# Antibody Fv mutants against a MarR family regulator

The target was a MarR family winged helix-turn-helix transcriptional regulator from Bacillales.

Target sequence: MNEEPFFQQFITFTASVYQLKHALTNDLRPNDLTPIQYSILEYVSINQPVILSEISDCLQISLPNTSRELKKLTKKNLIMKFTDEKNRRKQFISLSDEGKG

Starting Fv, heavy chain (HC) and light chain (LC), each numbered sequentially: VH: DVQLQESGPSLVKPSQTLSLTCSVTGDPRRIFLLSWIRKFPGNRLEYMGYVNKFGNPKYNPSLKSRISITRDTSKNQYYLDLNSVTTEDTATYYCANNPGGYWGQGTLVTVSA VL: DIVLTQSPATLSVTPGNSVSLSCRASQSVDSGLHWYQQKSHESPRLLIKAAAFRMSGIPSRFSGSGSGTDFTLSINSVETEDFGMYFCQQILGGNRTFGGGTKLEIK

Predicted complex (target, then binder):
Amino acid sequence: MNEEPFFQQFITFTASVYQLKHALTNDLRPNDLTPIQYSILEYVSINQPVILSEISDCLQISLPNTSRELKKLTKKNLIMKFTDEKNRRKQFISLSDEGKG
Amino acid sequence: DVQLQESGPSLVKPSQTLSLTCSVTGDPRRIFLLSWIRKFPGNRLEYMGYVNKFGNPKYNPSLKSRISITRDTSKNQYYLDLNSVTTEDTATYYCANNPGGYWGQGTLVTVSA
Amino acid sequence: DIVLTQSPATLSVTPGNSVSLSCRASQSVDSGLHWYQQKSHESPRLLIKAAAFRMSGIPSRFSGSGSGTDFTLSINSVETEDFGMYFCQQILGGNRTFGGGTKLEIK
Repeated sequence: MNEEPFFQQFITFTASVYQLKHALTNDLRPNDLTPIQYSILEYVSINQPVILSEISDCLQISLPNTSRELKKLTKKNLIMKFTDEKNRRKQFISLSDEGKG
Repeated sequence: DVQLQESGPSLVKPSQTLSLTCSVTGDPRRIFLLSWIRKFPGNRLEYMGYVNKFGNPKYNPSLKSRISITRDTSKNQYYLDLNSVTTEDTATYYCANNPGGYWGQGTLVTVSA
Repeated sequence: DIVLTQSPATLSVTPGNSVSLSCRASQSVDSGLHWYQQKSHESPRLLIKAAAFRMSGIPSRFSGSGSGTDFTLSINSVETEDFGMYFCQQILGGNRTFGGGTKLEIK
């Protein structure tokens, strides 16, 4: 039986989606977001889980600017970061559209 | 959700420009990168490039001198132009929302005299 | 350019057995690697994104692992519907190259 990092990661992801849904319904209105931030959220909502460099490339925004905007979105509880259980030090970024619905 | 459909000529003469259209129906908000990919005889895939949501393209360096990918947001259409084709450009051409996983059915383009 | 080398080129398997398909990158792509399945006369289908995340609707017998340069797609208990071509794709940067593919066929 494989108790794989995927299963652990999935459980963490679903719990984080629930917390994000709660934060979105209580704390943030659409007009609080810059156009870049909105585009990042749209990309993440459709393509999650994603990595930082993917967002940077897709939106053609520099890595430092992308990282800065992701920090702002994390502070607003609109995205979350998680790592692969295999200790790869790679952060994945997630958001769920179901939290908005 | 979203549906993608390639259209254009199935036969192009060498030295001409290959022009294809990708039409998007359904929910166009799910298209963030529109990519063109081609499959050669013998099952080799080549990523040709993309145009992103802001209209900014990025191309495979091996094609950069010959390729143009553009969009018309009012028509929900995306375009591939490949200049100066040879018989080696014979392939099935796909548009896709990669990495989103939505692909068109593909269209075979033959380059022949 | 990042070159992706898939091995083996062809893998013959009896249904019910398990297999592993390899994809090796010429330089690190972190976790930025996708796996696709393409059956005859169909468009490619995304199975696994970002090395290890199975797409919705993909059977649990498919799994992906690896990071950096060495990646594996595993299929536990292959079913007859699984035969076809399998491609890896790196998604680091905009050139998004594909591997040469592995043909999975009935033994």

All structures and binding outcomes here were computational predictions, and none was measured.

## The Phe92 patch and Gln60

The first mutant was LC F53T. LC Phe53 had packed against target Pro49, Phe82 and Phe92 (residues without HC or LC are the target's). Relative to the starting design, which served as the first reference, the mutant was predicted to bind far worse. No reliable pose emerged, probably because a small, polar threonine could not cover this hydrophobic patch.

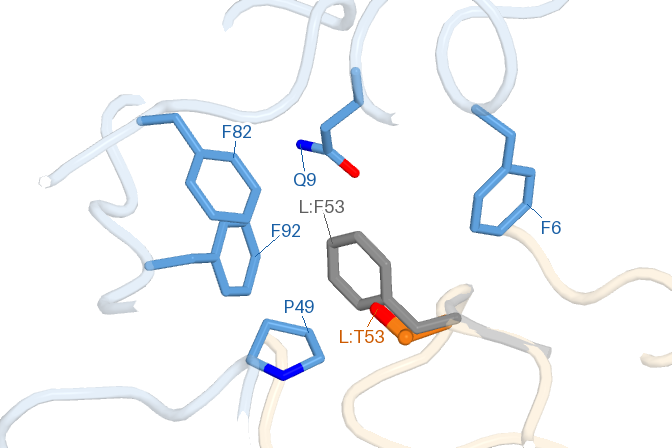
LC F53T laid onto the reference pose near Pro49, Phe82 and Phe92, with the old side chain gray, the new one orange and target residues blue. In every panel, a dashed line is a polar contact in that particular model; only those that persist from model to model count as bonds in the text.

The next mutant paired HC N56L with LC S31A. HC Asn56 had made a backbone hydrogen bond to Gln60, and LC Ser31 had rested on Phe92. Predicted affinity rose, and this mutant became the reference. HC Leu56 packed against Gln60, LC Ala31 stayed on Phe92, and LC Lys49 gained a hydrogen bond to the Pro49 backbone. Less polar packing surfaces may have helped, though neither mutation was tested alone.

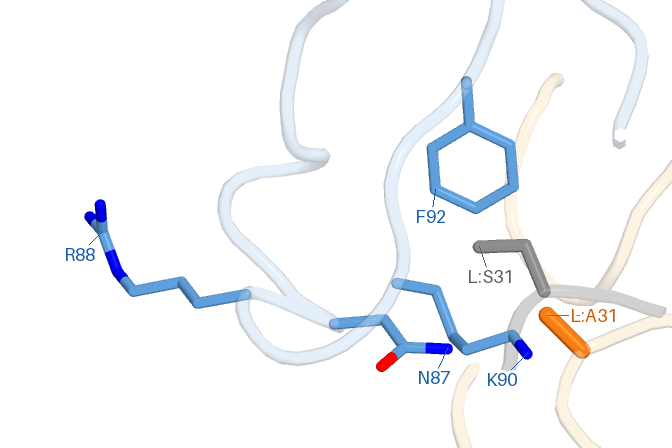
LC S31A beside Asn87, Lys90 and Phe92.

HC R30K and L56H were combined with LC D30Q and G32F. HC Arg30 had grazed Ile46, HC Leu56 had packed on Gln60, LC Asp30 had formed a salt bridge with Lys90, and LC Gly32 had brushed Ile51. The set was predicted to hurt binding severely, and it gave no trustworthy pose. Losing the salt bridge or forcing a ring into a glycine's space could have been responsible.

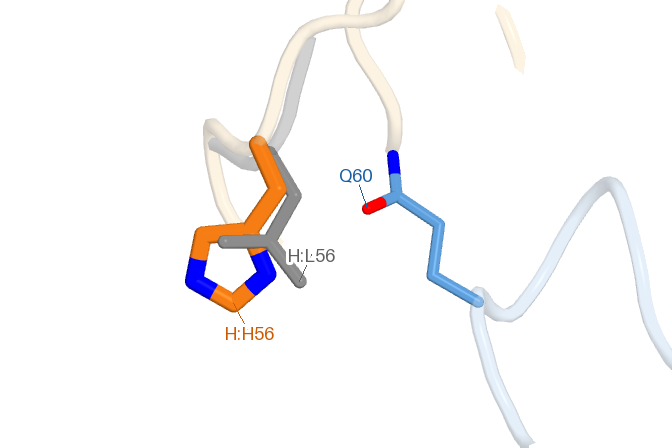
HC L56H laid onto the reference pose beside Gln60.

HC L56H returned with LC A31Y, replacing the residues on Gln60 and Phe92, respectively. Modelled binding was worse than that of the reference. HC His56 made a backbone hydrogen bond to Gln60, while LC Tyr31 hydrogen-bonded to Asp84 and packed against Asp84, Asn87, Lys90 and Phe92. LC Ser67 lost its hydrogen bond to Asn87, so the added bulk may have disturbed that loop.

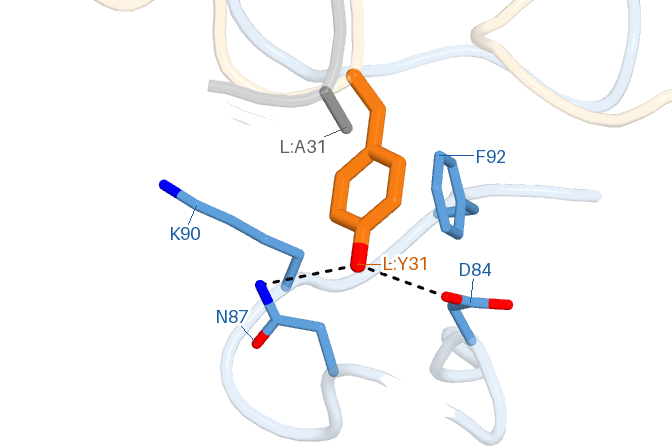
LC A31Y among Asp84, Asn87, Lys90 and Phe92.

## Around Glu42 and Glu54

Another mutant carried HC K53Y, N98A and P99L with LC A52Y. HC Lys53 had packed on Tyr18 and formed a salt bridge with Glu42, and HC Asn98 had hydrogen-bonded to Asn47. HC Pro99 had lightly touched Tyr43, Asn47 and Glu54, as LC Ala52 had Asp84. The complex was predicted to form far less readily, and its pose was unresolved. Removing two polar interactions at once was a plausible cause.

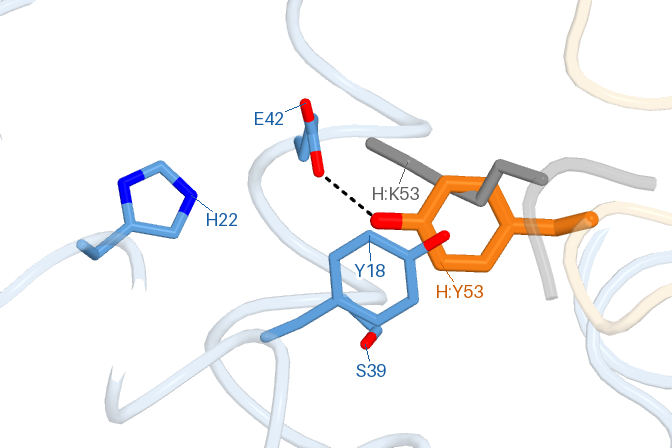
HC K53Y near Tyr18, His22, Ser39 and Glu42.

LC I91D changed an isoleucine that had packed against Glu54. Relative to the reference, it was predicted to bind worse. The aspartate found no stable contact and the LC Ser67 bond to Asn87 disappeared, although LC Lys49 gained a salt bridge with Glu54. A carboxylate was probably a poor neighbour for that glutamate.

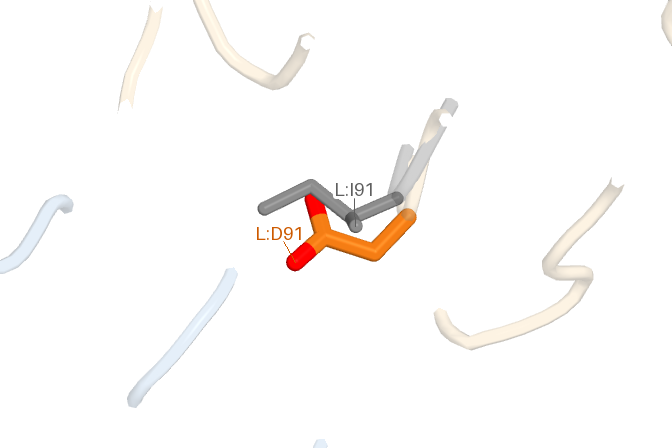
LC I91D, with the old binder laid onto the new pose and no target residue close enough to draw.

HC R29K, R30L and K53R came with LC G32V. Both HC arginines had grazed Ile46, with HC Arg29 also near Glu42. HC Lys53 had paired with Glu42, and LC Gly32 had skimmed Ile51. Computed affinity fell. HC Arg53 kept the salt bridge and hydrogen-bonded to Tyr18, HC Lys29 reached His22, and LC Val32 packed on Ile51. However, LC Asp30, Ala31 and Ser67 lost contacts with Lys90, Phe92 and Asn87, suggesting that the valine had nudged CDR-L1 aside.

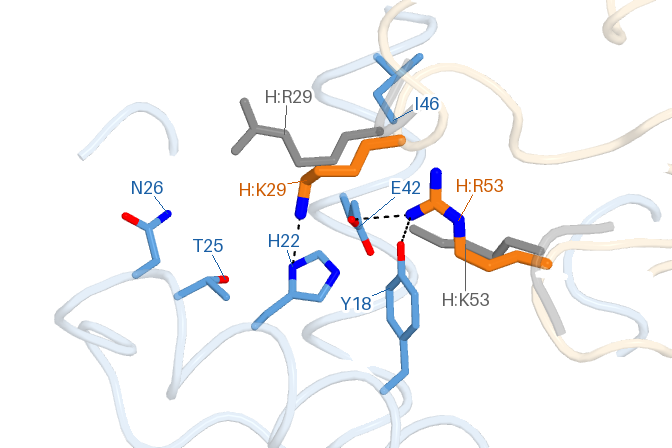
HC K53R and R29K near Tyr18, His22, Glu42 and Ile46.

HC Y50S, K53D, L56N and P99L were tried together. HC Tyr50 had hydrogen-bonded to Gln60 and the Asp57 backbone. The other three had contacted Tyr18 and Glu42, Gln60, and the area around Tyr43, respectively. The combination was predicted to hurt binding. The pose shifted, HC Ser50 and Asp53 had no steady partners, and backbone bonds at Cys58 and Gln60 were lost. HC Arg30 took over pairing with Glu42, apparently without making up for the shortened tyrosine and reversed charge.

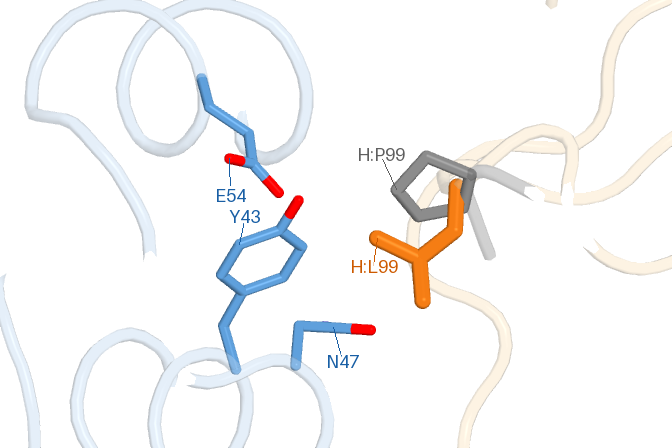
HC P99L beside Tyr43, Asn47 and Glu54.

## CDR-L2, CDR-H2 and their neighbours

LC F53L replaced the ring lying against Pro49, Phe82, Asp84 and Phe92. Predicted binding was worse than that of the reference. Leucine retained Pro49 and Phe92 but missed Phe82 and Asp84. Together with the threonine result, this suggested that the patch needed a ring's reach as well as hydrophobicity.

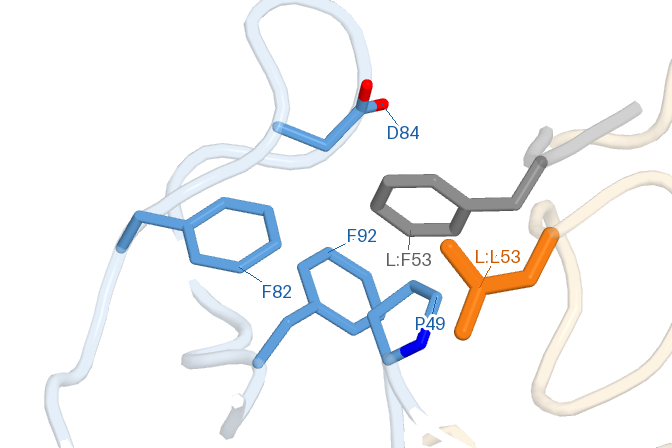
LC F53L against Pro49, Phe82, Asp84 and Phe92.

HC F54Y and K58R were joined by LC A51V and R96K. HC Phe54 had packed on Ser39, HC Lys58 and LC Arg96 had each formed a salt bridge with Asp57, and LC Ala51 had lacked a stable contact. The modelled complex formed about as readily as before, and the reference was kept. HC Tyr54 hydrogen-bonded to Ser39 and packed on Thr14, Ala15 and Leu59. Both salt bridges survived, so Asp57 seemed to accept either basic residue.

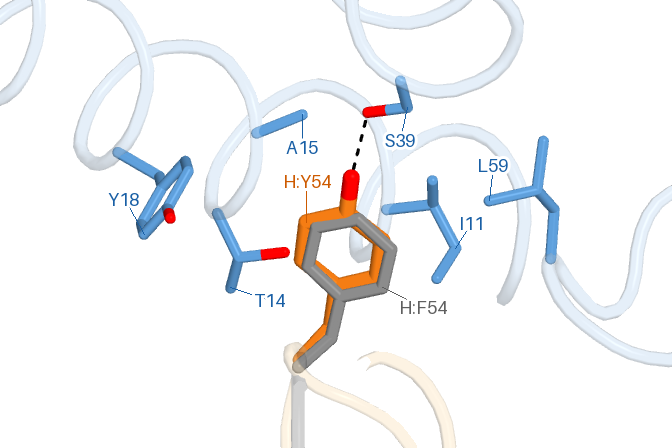
HC F54Y near Thr14, Ala15, Ser39 and Leu59.

The following mutant combined HC L56I and N98Y with LC A52I and L92S. HC Leu56 had packed on Gln60 and HC Asn98 had bonded to Asn47, while LC Ala52 and Leu92 had only brushed Asp84 and Ser53. It was predicted to bind about the same as the reference and was not kept. HC Tyr98 traded Asn47 for packing on Tyr43, Glu54 and Cys58, and LC Ile52 packed on Asp84 and Phe92. HC Ile56 largely withdrew from Gln60, so gains and losses may have cancelled.

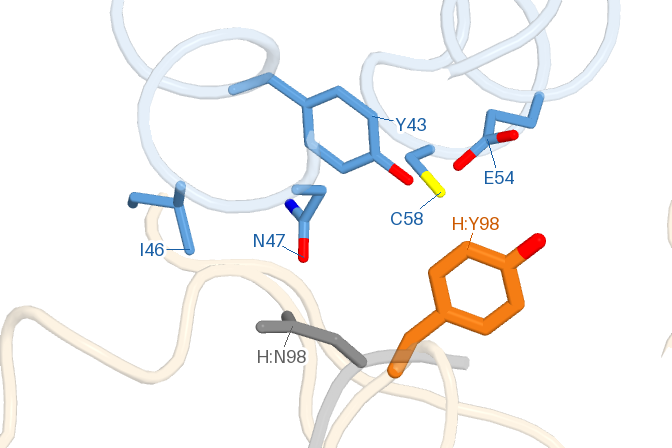
HC N98Y among Tyr43, Asn47, Glu54 and Cys58.

HC K53Y and L56N altered the lysine paired with Glu42 and the leucine on Gln60. Predicted affinity fell steeply, and no credible pose was found. The starting design had docked with HC Asn56, so suspicion fell mainly on the tyrosine, which could not form the salt bridge.

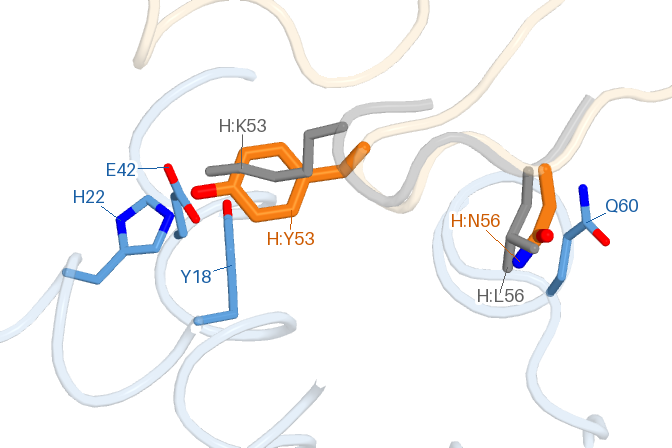
HC K53Y and L56N laid onto the reference pose near Tyr18, Glu42 and Gln60.

LC A52I was then tested alone, enlarging an alanine that had scarcely reached Asp84. It was predicted to help binding and was adopted into the reference. The isoleucine packed against Asp84 and Phe92, probably extending the hydrophobic contact next to LC Phe53. Its companions in the earlier mutant had apparently masked this benefit.

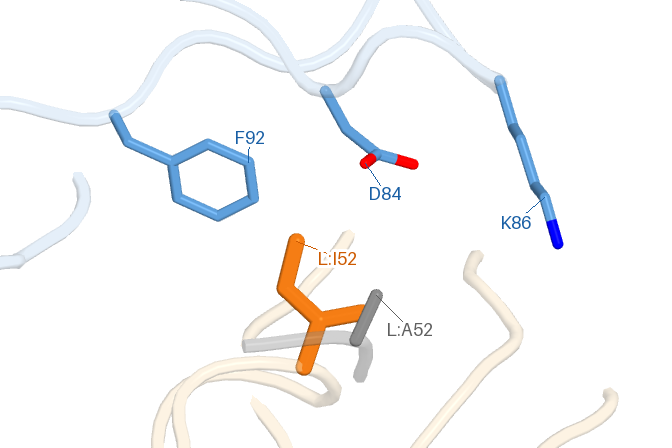
LC A52I beside Asp84, Lys86 and Phe92.

## Ile46 and the Asp57 to Gln60 stretch

HC L33V and G100R were combined with LC G94N and R96K. HC Leu33 had packed on Cys58, and HC Gly100 had grazed Asn47. LC Gly94 had just touched Asp57, the salt-bridge partner of LC Arg96. Modelled binding was better than that of the reference, and all four mutations were carried forward. HC Arg100 packed on Ile46 and hydrogen-bonded to its backbone, HC Lys58 gained packing on Gln60, and the other three mutated positions kept their contacts. The arginine's reach offered one explanation, but its effect was not isolated.

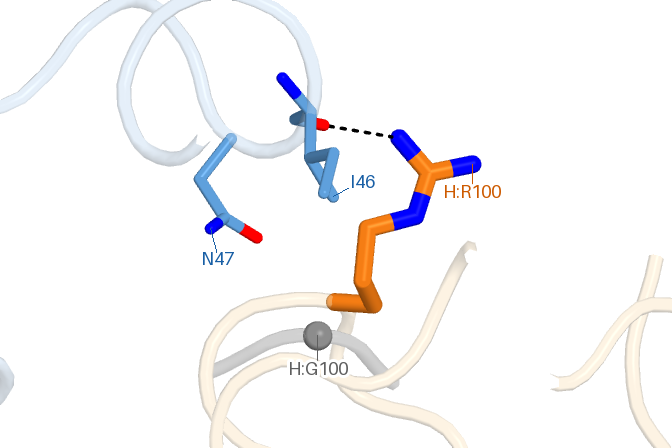
HC G100R beside Ile46 and Asn47.

HC P57T came with LC L92Y. The proline had made a backbone hydrogen bond to Gln60, and the leucine had brushed Ile51 and Ser53. The complex was predicted to form about as readily, leaving the reference unchanged. HC Thr57 kept the backbone bond, and LC Tyr92 packed on Ser53. HC Leu56 lost a backbone bond to Gln60, perhaps offsetting that gain.

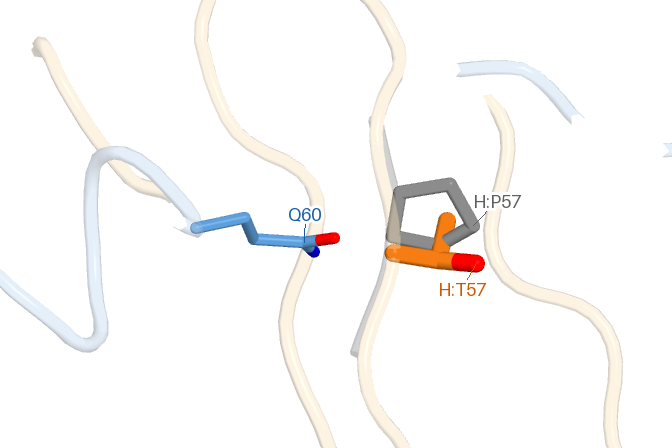
HC P57T beside Gln60, with the old binder laid onto the new pose.

HC R29M, Y50N and K58Q were combined with LC I52N. HC Arg29 had grazed Ile46, HC Tyr50 and Lys58 had both engaged Asp57 and Gln60, and LC Ile52 had packed on Asp84 and Phe92. Relative to the reference, this mutant was predicted to bind far worse. HC Met29 and Asn50 had no stable contacts, and HC Gln58 kept only Gln60. LC Asn52 hydrogen-bonded to Lys90, while LC Ala31 and Phe53 lost Phe92 and Phe82, respectively. Weakening two regions together probably explained the large drop.

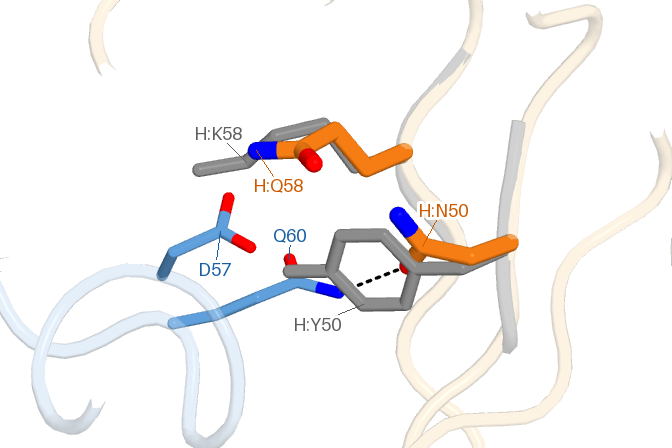
HC K58Q and Y50N near Asp57 and Gln60, with the old binder laid onto the new pose.

## The whole interface

The best design carried HC L33V, N56L and G100R with LC S31A, A52I, G94N and R96K. It was predicted to bind far better than the start, with moderate confidence in the modelled interface.

Final sequence: VH: DVQLQESGPSLVKPSQTLSLTCSVTGDPRRIFVLSWIRKFPGNRLEYMGYVNKFGLPKYNPSLKSRISITRDTSKNQYYLDLNSVTTEDTATYYCANNPRGYWGQGTLVTVSA VL: DIVLTQSPATLSVTPGNSVSLSCRASQSVDAGLHWYQQKSHESPRLLIKAAIFRMSGIPSRFSGSGSGTDFTLSINSVETEDFGMYFCQQILGNNKTFGGGTKLEIK

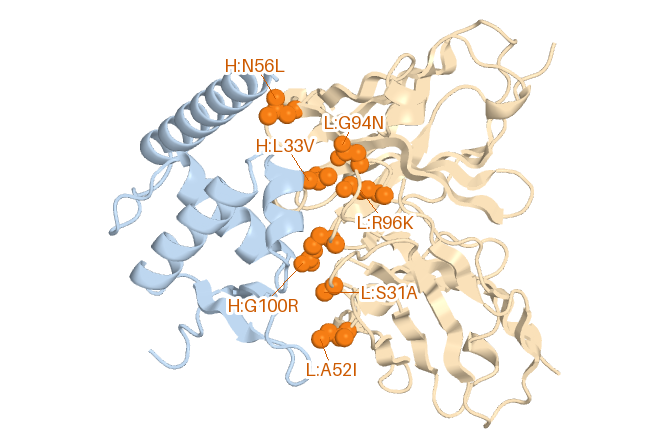
The final complex, with the target pale blue, the binder pale orange and side chains that differ from the start as orange spheres.

The predictions favored hydrophobic cover for Pro49, Phe82 and Phe92, with an aromatic ring at LC 53 and isoleucine at LC 52, the two preferences best supported by single mutations. The better designs also had positive charges facing Glu42 (HC Lys53) and Asp57 (HC 58 and LC 96), and LC Asp30 facing Lys90. HC Tyr50 and CDR-H2 hydrogen bonds held the Asp57 to Gln60 stretch, HC Phe32 packed on Glu42, Tyr43 and Ile46, and HC Arg100 reached Ile46.

The predictions disfavored a smaller side chain at LC 53 and an acid at LC 91. Less certainly, because these came in combinations, they argued against removing the positive charge at HC 53, shortening HC Tyr50, or adding bulk at LC 31 and 32.